# A nanobody against a mixed-charge surface of arsenate reductase

A surface that carries acids and bases side by side poses a chemical problem. Covering a charged group strips away its water, so a binder must offer a suitable partner without bringing like charges together. The site studied here, on an arsenate reductase from Pseudomonadota, mixed glutamate, aspartate and lysine with nonpolar side chains across a helix and its neighbouring strands and loops.

Target sequence: MSYTILHNPNCSTSRKGLDLLKEAGVEPEVRKYMNATERLSVEELKDIAKMMGGVSPRAFMRAKDAPAAGIDADSSDEAIFEAMAENPKLIQRPIGIKGKKAVLGRPPEDLLKLV

Starting nanobody (VHH) sequence: QVQLQESGGGLVQAGGSLRLSCAASGSTDDILAEGWYRQAPGKEREFVAGIYWDDDTYYADSVKGRFTISRDNAKNTVYLQMNSLKPEDTAVYYCAVRDLSDYFFGSSLRLIEAYWGQGTQVTVSS

Predicted structure:
Amino acid sequence: MSYTILHNPNCSTSRKGLDLLKEAGVEPEVRKYMNATERLSVEELKDIAKMMGGVSPRAFMRAKDAPAAGIDADSSDEAIFEAMAENPKLIQRPIGIKGKKAVLGRPPEDLLKLV
Amino acid sequence: QVQLQESGGGLVQAGGSLRLSCAASGSTDDILAEGWYRQAPGKEREFVAGIYWDDDTYYADSVKGRFTISRDNAKNTVYLQMNSLKPEDTAVYYCAVRDLSDYFFGSSLRLIEAYWGQGTQVTVSS
């Protein structure tokens, strides 16, 4: 099973995460989830949360972007997943995926936990 | 790829029960989840029940307490036990398997691939 990185090339942490994987000898598949043709569906986002250990989507949400996406402290997980699918900027990055496991690369060295 | 064969649909009176079966065969490299969806006439397909690779189960609110999903790993078969059926449960029920895809972007639209059965009709009469 190959390593997949959910990547935003405009994010320095995402670029560092990709570099760390390459330095470790991993050539990941890169999903540029901000691109219209590579956006994540609600179902994919729910599966990512499950692969992270059954976390709330808040565990990989960018809090800074939540107000613009209509998300507040009372918003349900379903509302957050829907907001992420419509507004991919809300998704925190990078995210590493290998097999049935996912990890948030914050710090980016955490991506190496799946290697 | 995986082939799915559904069975167990039919006509039943309200309050009755049915058990749907979904037998999986073929190449199933890394199944993430298996589950059931349904589509009533004129409506969009909706999620019913699912079971993850680690046997964690989850349900749509409309079926909680009435439906139970289970799996027999020895038979590669997933079951949906449907109790206390209501006319609004009438639909074509589809079995689905979701597995991880390592498709390169540009030739894949998603991280996770879904494979579908042909569906089985469930009709609940009042």

Residues are numbered sequentially along each chain, not by an antibody scheme. All structures and effects were computed rather than measured, by comparing how a model rated the predicted interfaces.

In the starting design, the binder's CDR2 surrounded target K50, while binder Y37, Y52 and R98 met the target's acidic E43 and D47. CDR3 also reached nonpolar residues between the helix and the strands. Every mutation below was made in the binder, and each variant was built on and compared with the running best, initially the starting design.

## The helix face and the loops around it

Y52M + L109I came out far behind in the prediction. Binder Y52 had hydrogen-bonded to target D47 and lain against K50, whereas L109 had only grazed target R31 and T37. The model could not place the variant reliably, so its new contacts were unknown. Methionine lacks both the ring and the hydroxyl of tyrosine, making position 52 the likelier cause.

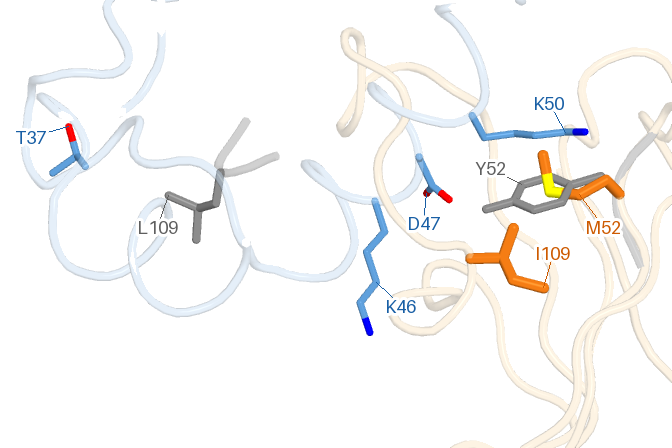
L109I and Y52M laid onto the earlier pose near target T37, K46, D47 and K50, with old side chains gray, new ones orange and target residues blue. In every panel, a dashed line is a polar contact in that particular model; the text goes by what most predictions agree on, which may be fewer bonds.

L32V + D102G + R110Y was less likely to bind, by the model, and had no dependable docked structure. In CDR1, L32 had rested on target D47 and M51, and the shorter valine may not have reached them. Binder D102 had only brushed target S2, as R110 had R31 and E44, but their part could not be excluded.

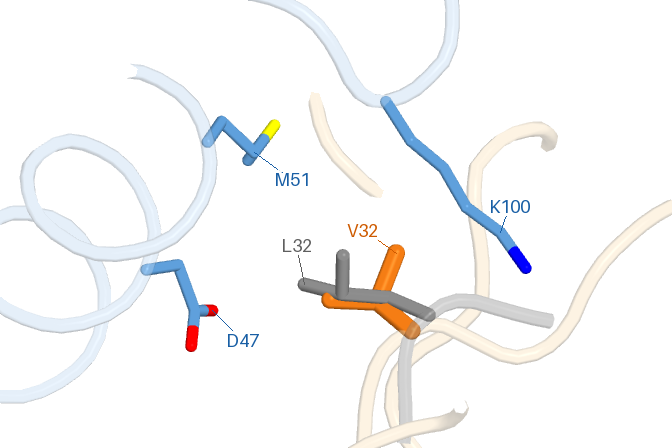
L32V with target D47, M51 and K100.

D54W + L111H fell far behind in the prediction, with no settled binding geometry. Binder D54 had formed a salt bridge with target K50, which tryptophan cannot do. Binder L111 had nestled among target T4, I48 and I97, with a backbone hydrogen bond to E44. A polar histidine probably suited that largely nonpolar patch poorly, so either mutation could have been responsible.

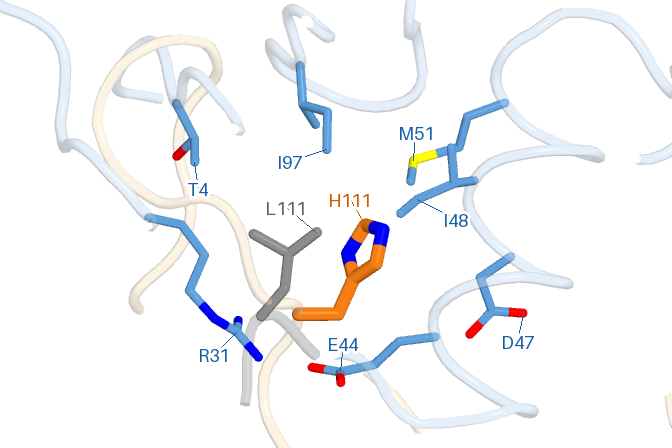
L111H laid onto the earlier pose, among target T4, E44, I48 and I97.

With L32F + Y52V + L100F, the model judged binding much less likely and found no convincing placement. Valine removed the group that had bonded to target D47. The phenylalanines added bulk where binder L32 had met target D47 and M51, and where binder L100 had met target M1 and G99. These effects could not be separated.

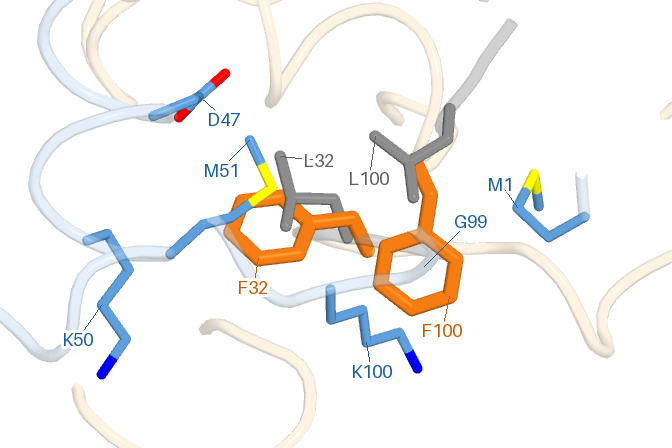
L100F and L32F laid onto the earlier pose, near target M1, D47, M51 and G99.

D54N + F104H + R110V also finished far behind in the prediction, its position on the target unresolved. Binder F104 had made no lasting contact, and R110 only marginal ones. Asparagine kept the shape of D54 but not its charge, which suggested that the salt bridge to target K50 mattered.

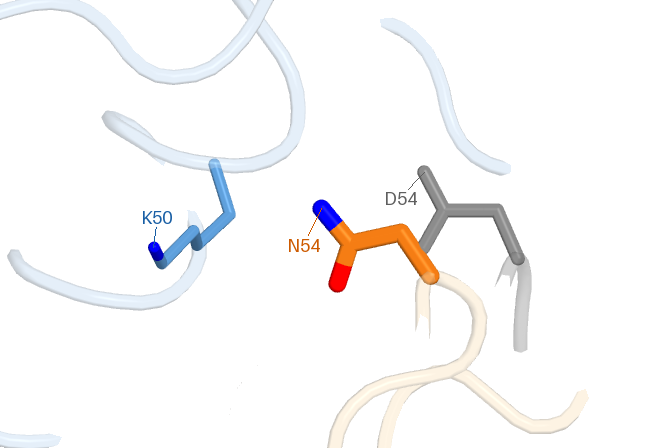
D54N beside target K50.

Y52I + R98Y + F105Y was far less likely to bind, by the model, which gave no trustworthy complex. Binder R98 had lain along target E43 and formed salt bridges with E43 and D47. Losing its charge together with the Y52 hydroxyl plausibly left these acids short of partners. Binder F105 had not been in regular contact.

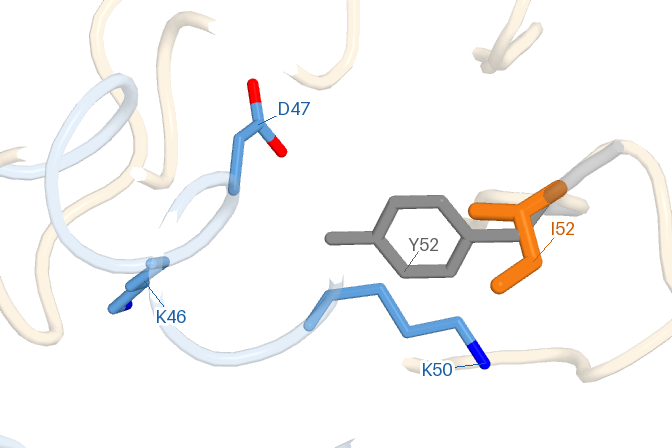
Y52I laid onto the earlier pose, beside target K46, D47 and K50.

The prediction put D56W + R98Y far behind as well, again without a reliable arrangement. Aromatic rings replaced both an acid paired with target K50 and the base paired with target E43 and D47. Their extra surface apparently did not make up for the lost charges. The starting design remained the running best.

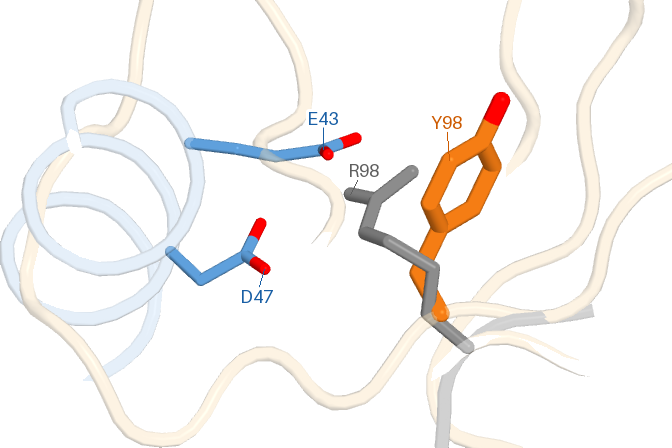
R98Y laid onto the earlier pose, facing target E43 and D47.

## CDR3 and the target's strands

Y103R + L109V came out ahead in the prediction. Where binder L109 had scarcely reached the target, V109 made a backbone hydrogen bond to target R31 and rested against E38. The smaller side chain may have let the main chain approach the strand. Position 103 had no persistent contact before or after, so the contacts did not reveal its share. Both mutations were carried into the new running best.

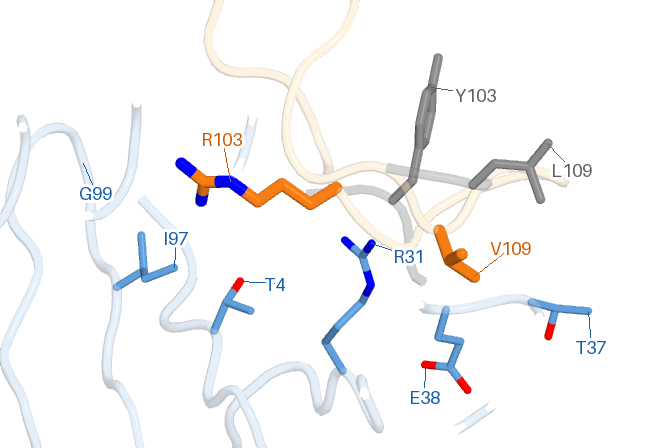
L109V and Y103R with target T4, R31, T37 and E38.

W53Y + R103Y + F104H was much less likely to bind, by the model, and could not be docked with confidence. Binder W53 had lain against target K50 and K100, and tyrosine offers a smaller ring to their long hydrocarbon stems. R103Y restored the starting residue, while binder F104 had only skimmed target T4. W53Y was a plausible cause, although F104H had now appeared in another variant that lost its placement.

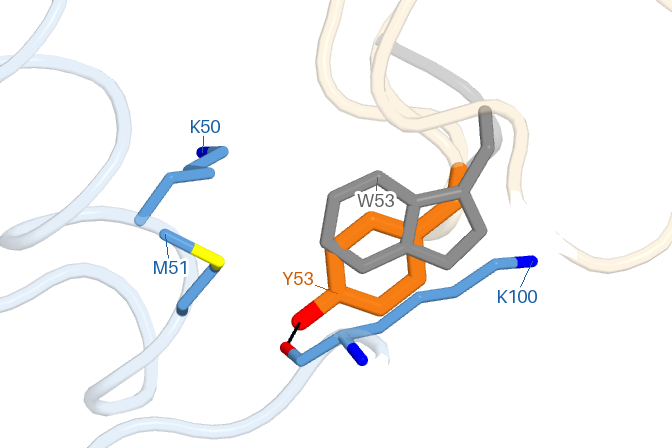
W53Y with target K50, M51 and K100.

R110W + L111I landed behind the running best in the prediction. Binder W110 took up contact with target T4 and I97, which L111 had previously covered along with L40 and I48. The new I111 held no stable contact, and the backbone bond from binder V109 to target R31 disappeared. The tryptophan appeared to have displaced its neighbour and disturbed the loop.

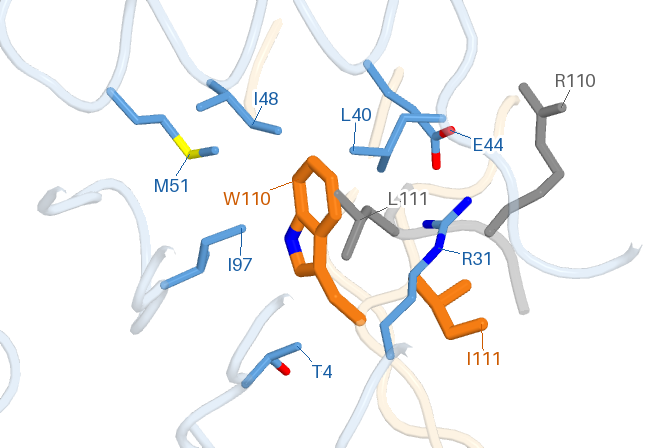
L111I and R110W among target T4, R31, E44, I48 and I97.

V109L + L111I + I112Y came out about level in the prediction and was not kept. Binder L109 retained the bond to target R31 and the contact with E38, so neither required valine. I111 kept the backbone bond to target E44 and lay against E44 and I48, suggesting that isoleucine fitted when tryptophan was not next to it. Binder I112 had rested on target D47, whereas Y112 touched E43, E44 and D47 only lightly.

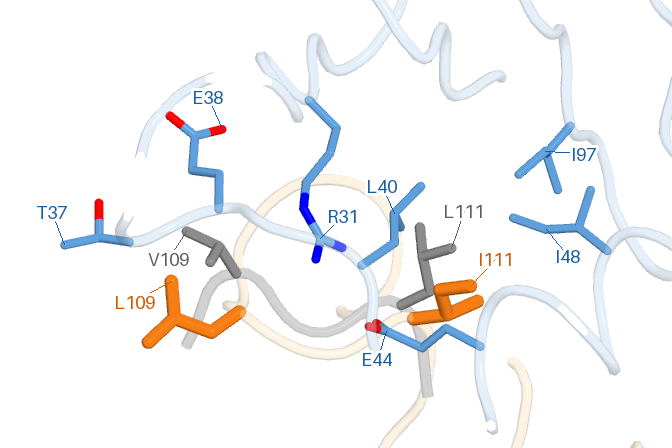
L111I and V109L with target R31, E38, E44 and I48.

R98I + L100N + V109I dropped far behind in the prediction, leaving the complex undetermined. Isoleucine at 98 could not pair with target E43 or D47. Asparagine put a polar group where binder L100 had leaned on target G99 and K100, and V109I enlarged the residue beside target R31 and E38. The pattern again pointed to a need for positive charge at 98, without isolating it.

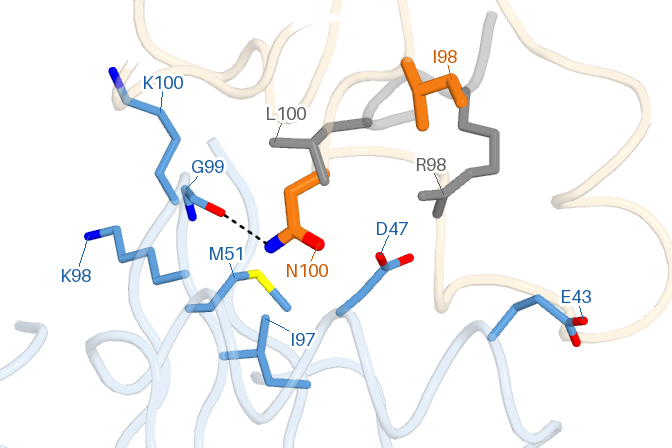
L100N and R98I near target E43, D47, G99 and K100.

## The charged residues of the helix

Y52T + D54E made binding far less likely, by the model, and no clear docking emerged. Threonine kept a hydroxyl but was probably too short to reach target D47 or cover K50 as tyrosine had. Glutamate kept the charge that had paired with K50 but moved it one carbon farther out. Preserving the functional groups was evidently not enough for this pair.

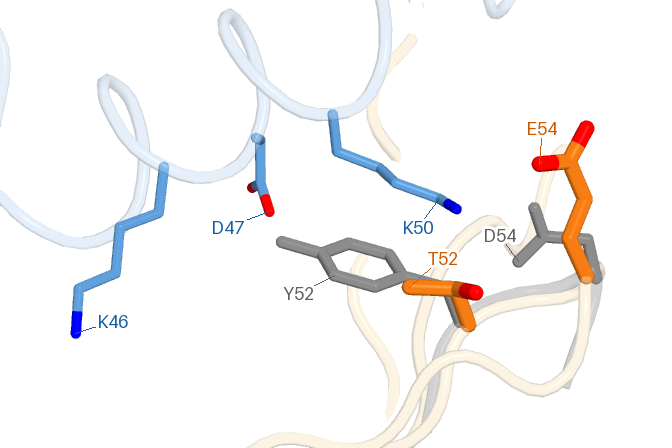
Y52T and D54E laid onto the earlier pose, by target K46, D47 and K50.

R98K + L111I + I112Y came out far ahead in the prediction. Binder K98 preserved the salt bridges to target E43 and D47, and its side chain now lay against both. Y112 kept contact with target D47 and added a hydrogen bond to it. I111 sat against target E44, I48 and I97, without leucine's backbone bond or its contacts with T4 and L40. Elsewhere, binder V109 gained contact with target E29, and binder I31 lost its backbone bond to target K100.

The earlier variant containing L111I + I112Y had only drawn level, but it had R98 and L109. The slimmer lysine may have left room for Y112 to reach target D47, though the difference at 109 prevented crediting R98K alone. All three mutations entered the running best.

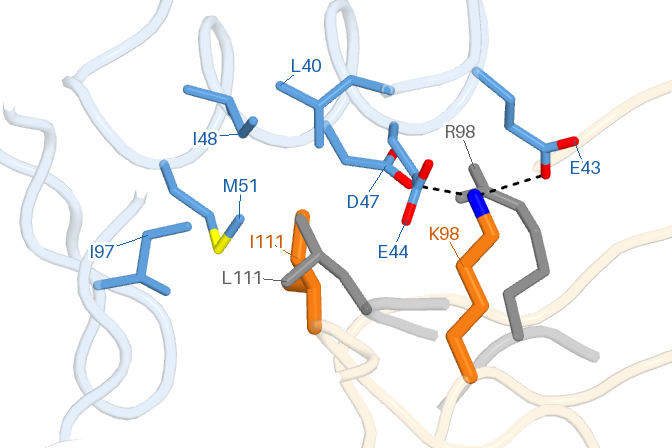
L111I and R98K with target E43, E44, D47, I48 and I97.

## CDR1, CDR2 and the rim of the site

L32P + R103F was far less likely to bind, by the model, with no credible placement. Proline removed the leucine that had covered target D47 and M51, and may also have bent CDR1. Binder R103 had been just within reach of target S2 and T4, so its contacts offered little explanation.

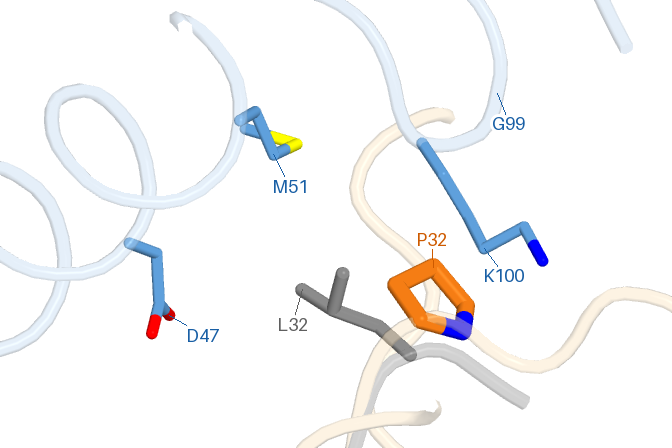
L32P near target D47, M51, G99 and K100.

D29V + I31P + F105S left the predicted likelihood of binding essentially unchanged and was not carried forward. Binder positions 29 and 105 stayed clear of lasting contact, and P31 grazed target K100 as I31 had. These peripheral positions seemed to tolerate large changes in chemistry.

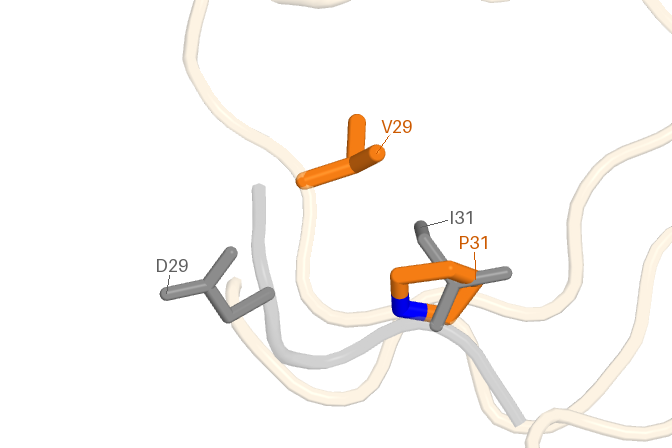
I31P and D29V, with no target residue close enough to be drawn.

L32F + Y52W + R103W came out behind in the prediction, in a shifted pose. Binder F32 kept contact with target D47 and M51 and reached K100. W52 still hydrogen-bonded to target D47 and lay against K46, D47 and K50, while W103 moved onto target M51. Binder F47 gained contact with target E43, and binder Y58 with target K46 and D47. However, binder K98 no longer lay against D47, and V109 drew away from target E29 and R31. The larger rings may have gained surface at the expense of the CDR3 fit.

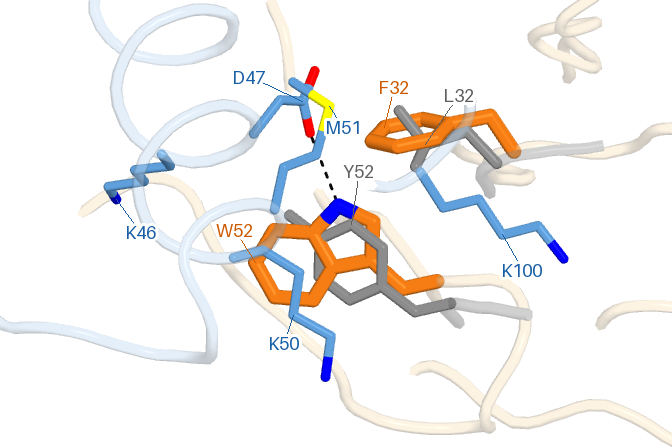
Y52W and L32F with target K46, D47, K50, M51 and K100.

D56P + S107T trailed far behind in the prediction, and its position on the target was uncertain. Binder S107 had made no consistent contact, whereas D56 had paired with target K50. Proline removed that charge and constrained the CDR2 backbone, making it the more probable cause.

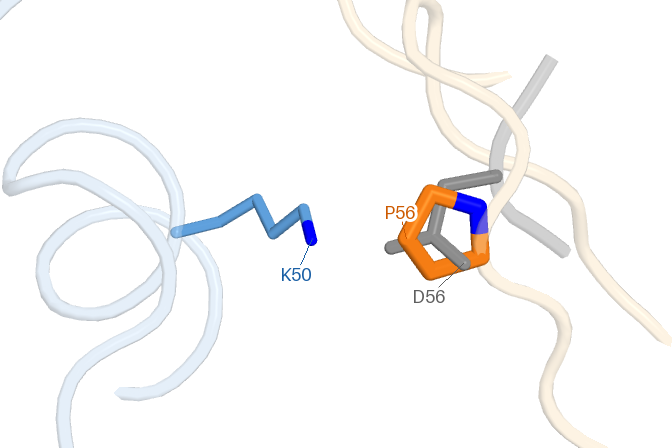
D56P beside target K50.

## The interface as a whole

The best design overall carried R98K + Y103R + L109V + L111I + I112Y, all in CDR3. By the model, it was far more likely to bind than the starting design, and its interface was predicted with confidence.

Final sequence: QVQLQESGGGLVQAGGSLRLSCAASGSTDDILAEGWYRQAPGKEREFVAGIYWDDDTYYADSVKGRFTISRDNAKNTVYLQMNSLKPEDTAVYYCAVKDLSDRFFGSSVRIYEAYWGQGTQVTVSS

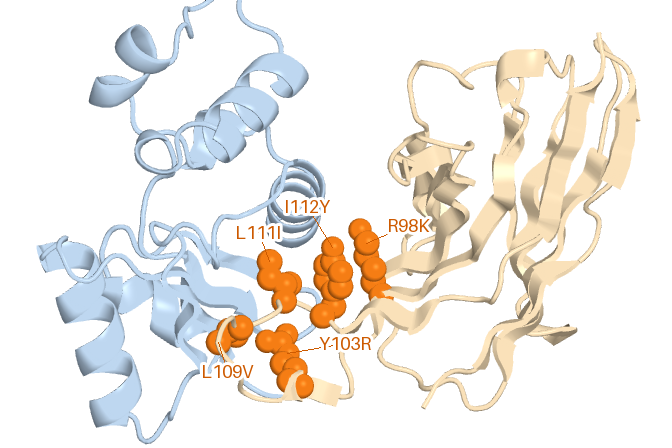
The final complex, with the target pale blue, the binder pale orange and side chains that differ from the start shown as orange spheres.

The predictions favored a binder that answered each charged part of the helix separately, although every variant combined mutations and the preferences at single positions remain inferences. Target K50 was best served by aspartates at binder positions 54 and 56, with Y52 and W53 along its stem. Target E43 and D47 called for a positive residue at 98, lysine in the best design, supported by hydrogen bonds from binder Y37, Y52 and Y112.

Around these polar contacts, the predictions favored aliphatic side chains: binder L32 against target M51, L100 against the target's G99 and K100 loop, and isoleucine or leucine at 111 against target I48 and I97. Valine at 109 lay along the target strand from E29 to R31, held by a backbone bond. The changes to avoid were those found in variants predicted to fare worse: removing charge at 54, 56 or 98, losing the aromatic hydrogen-bond donor at 52, shortening or constraining 32, placing a polar group at 111, and adding large rings that shifted CDR3.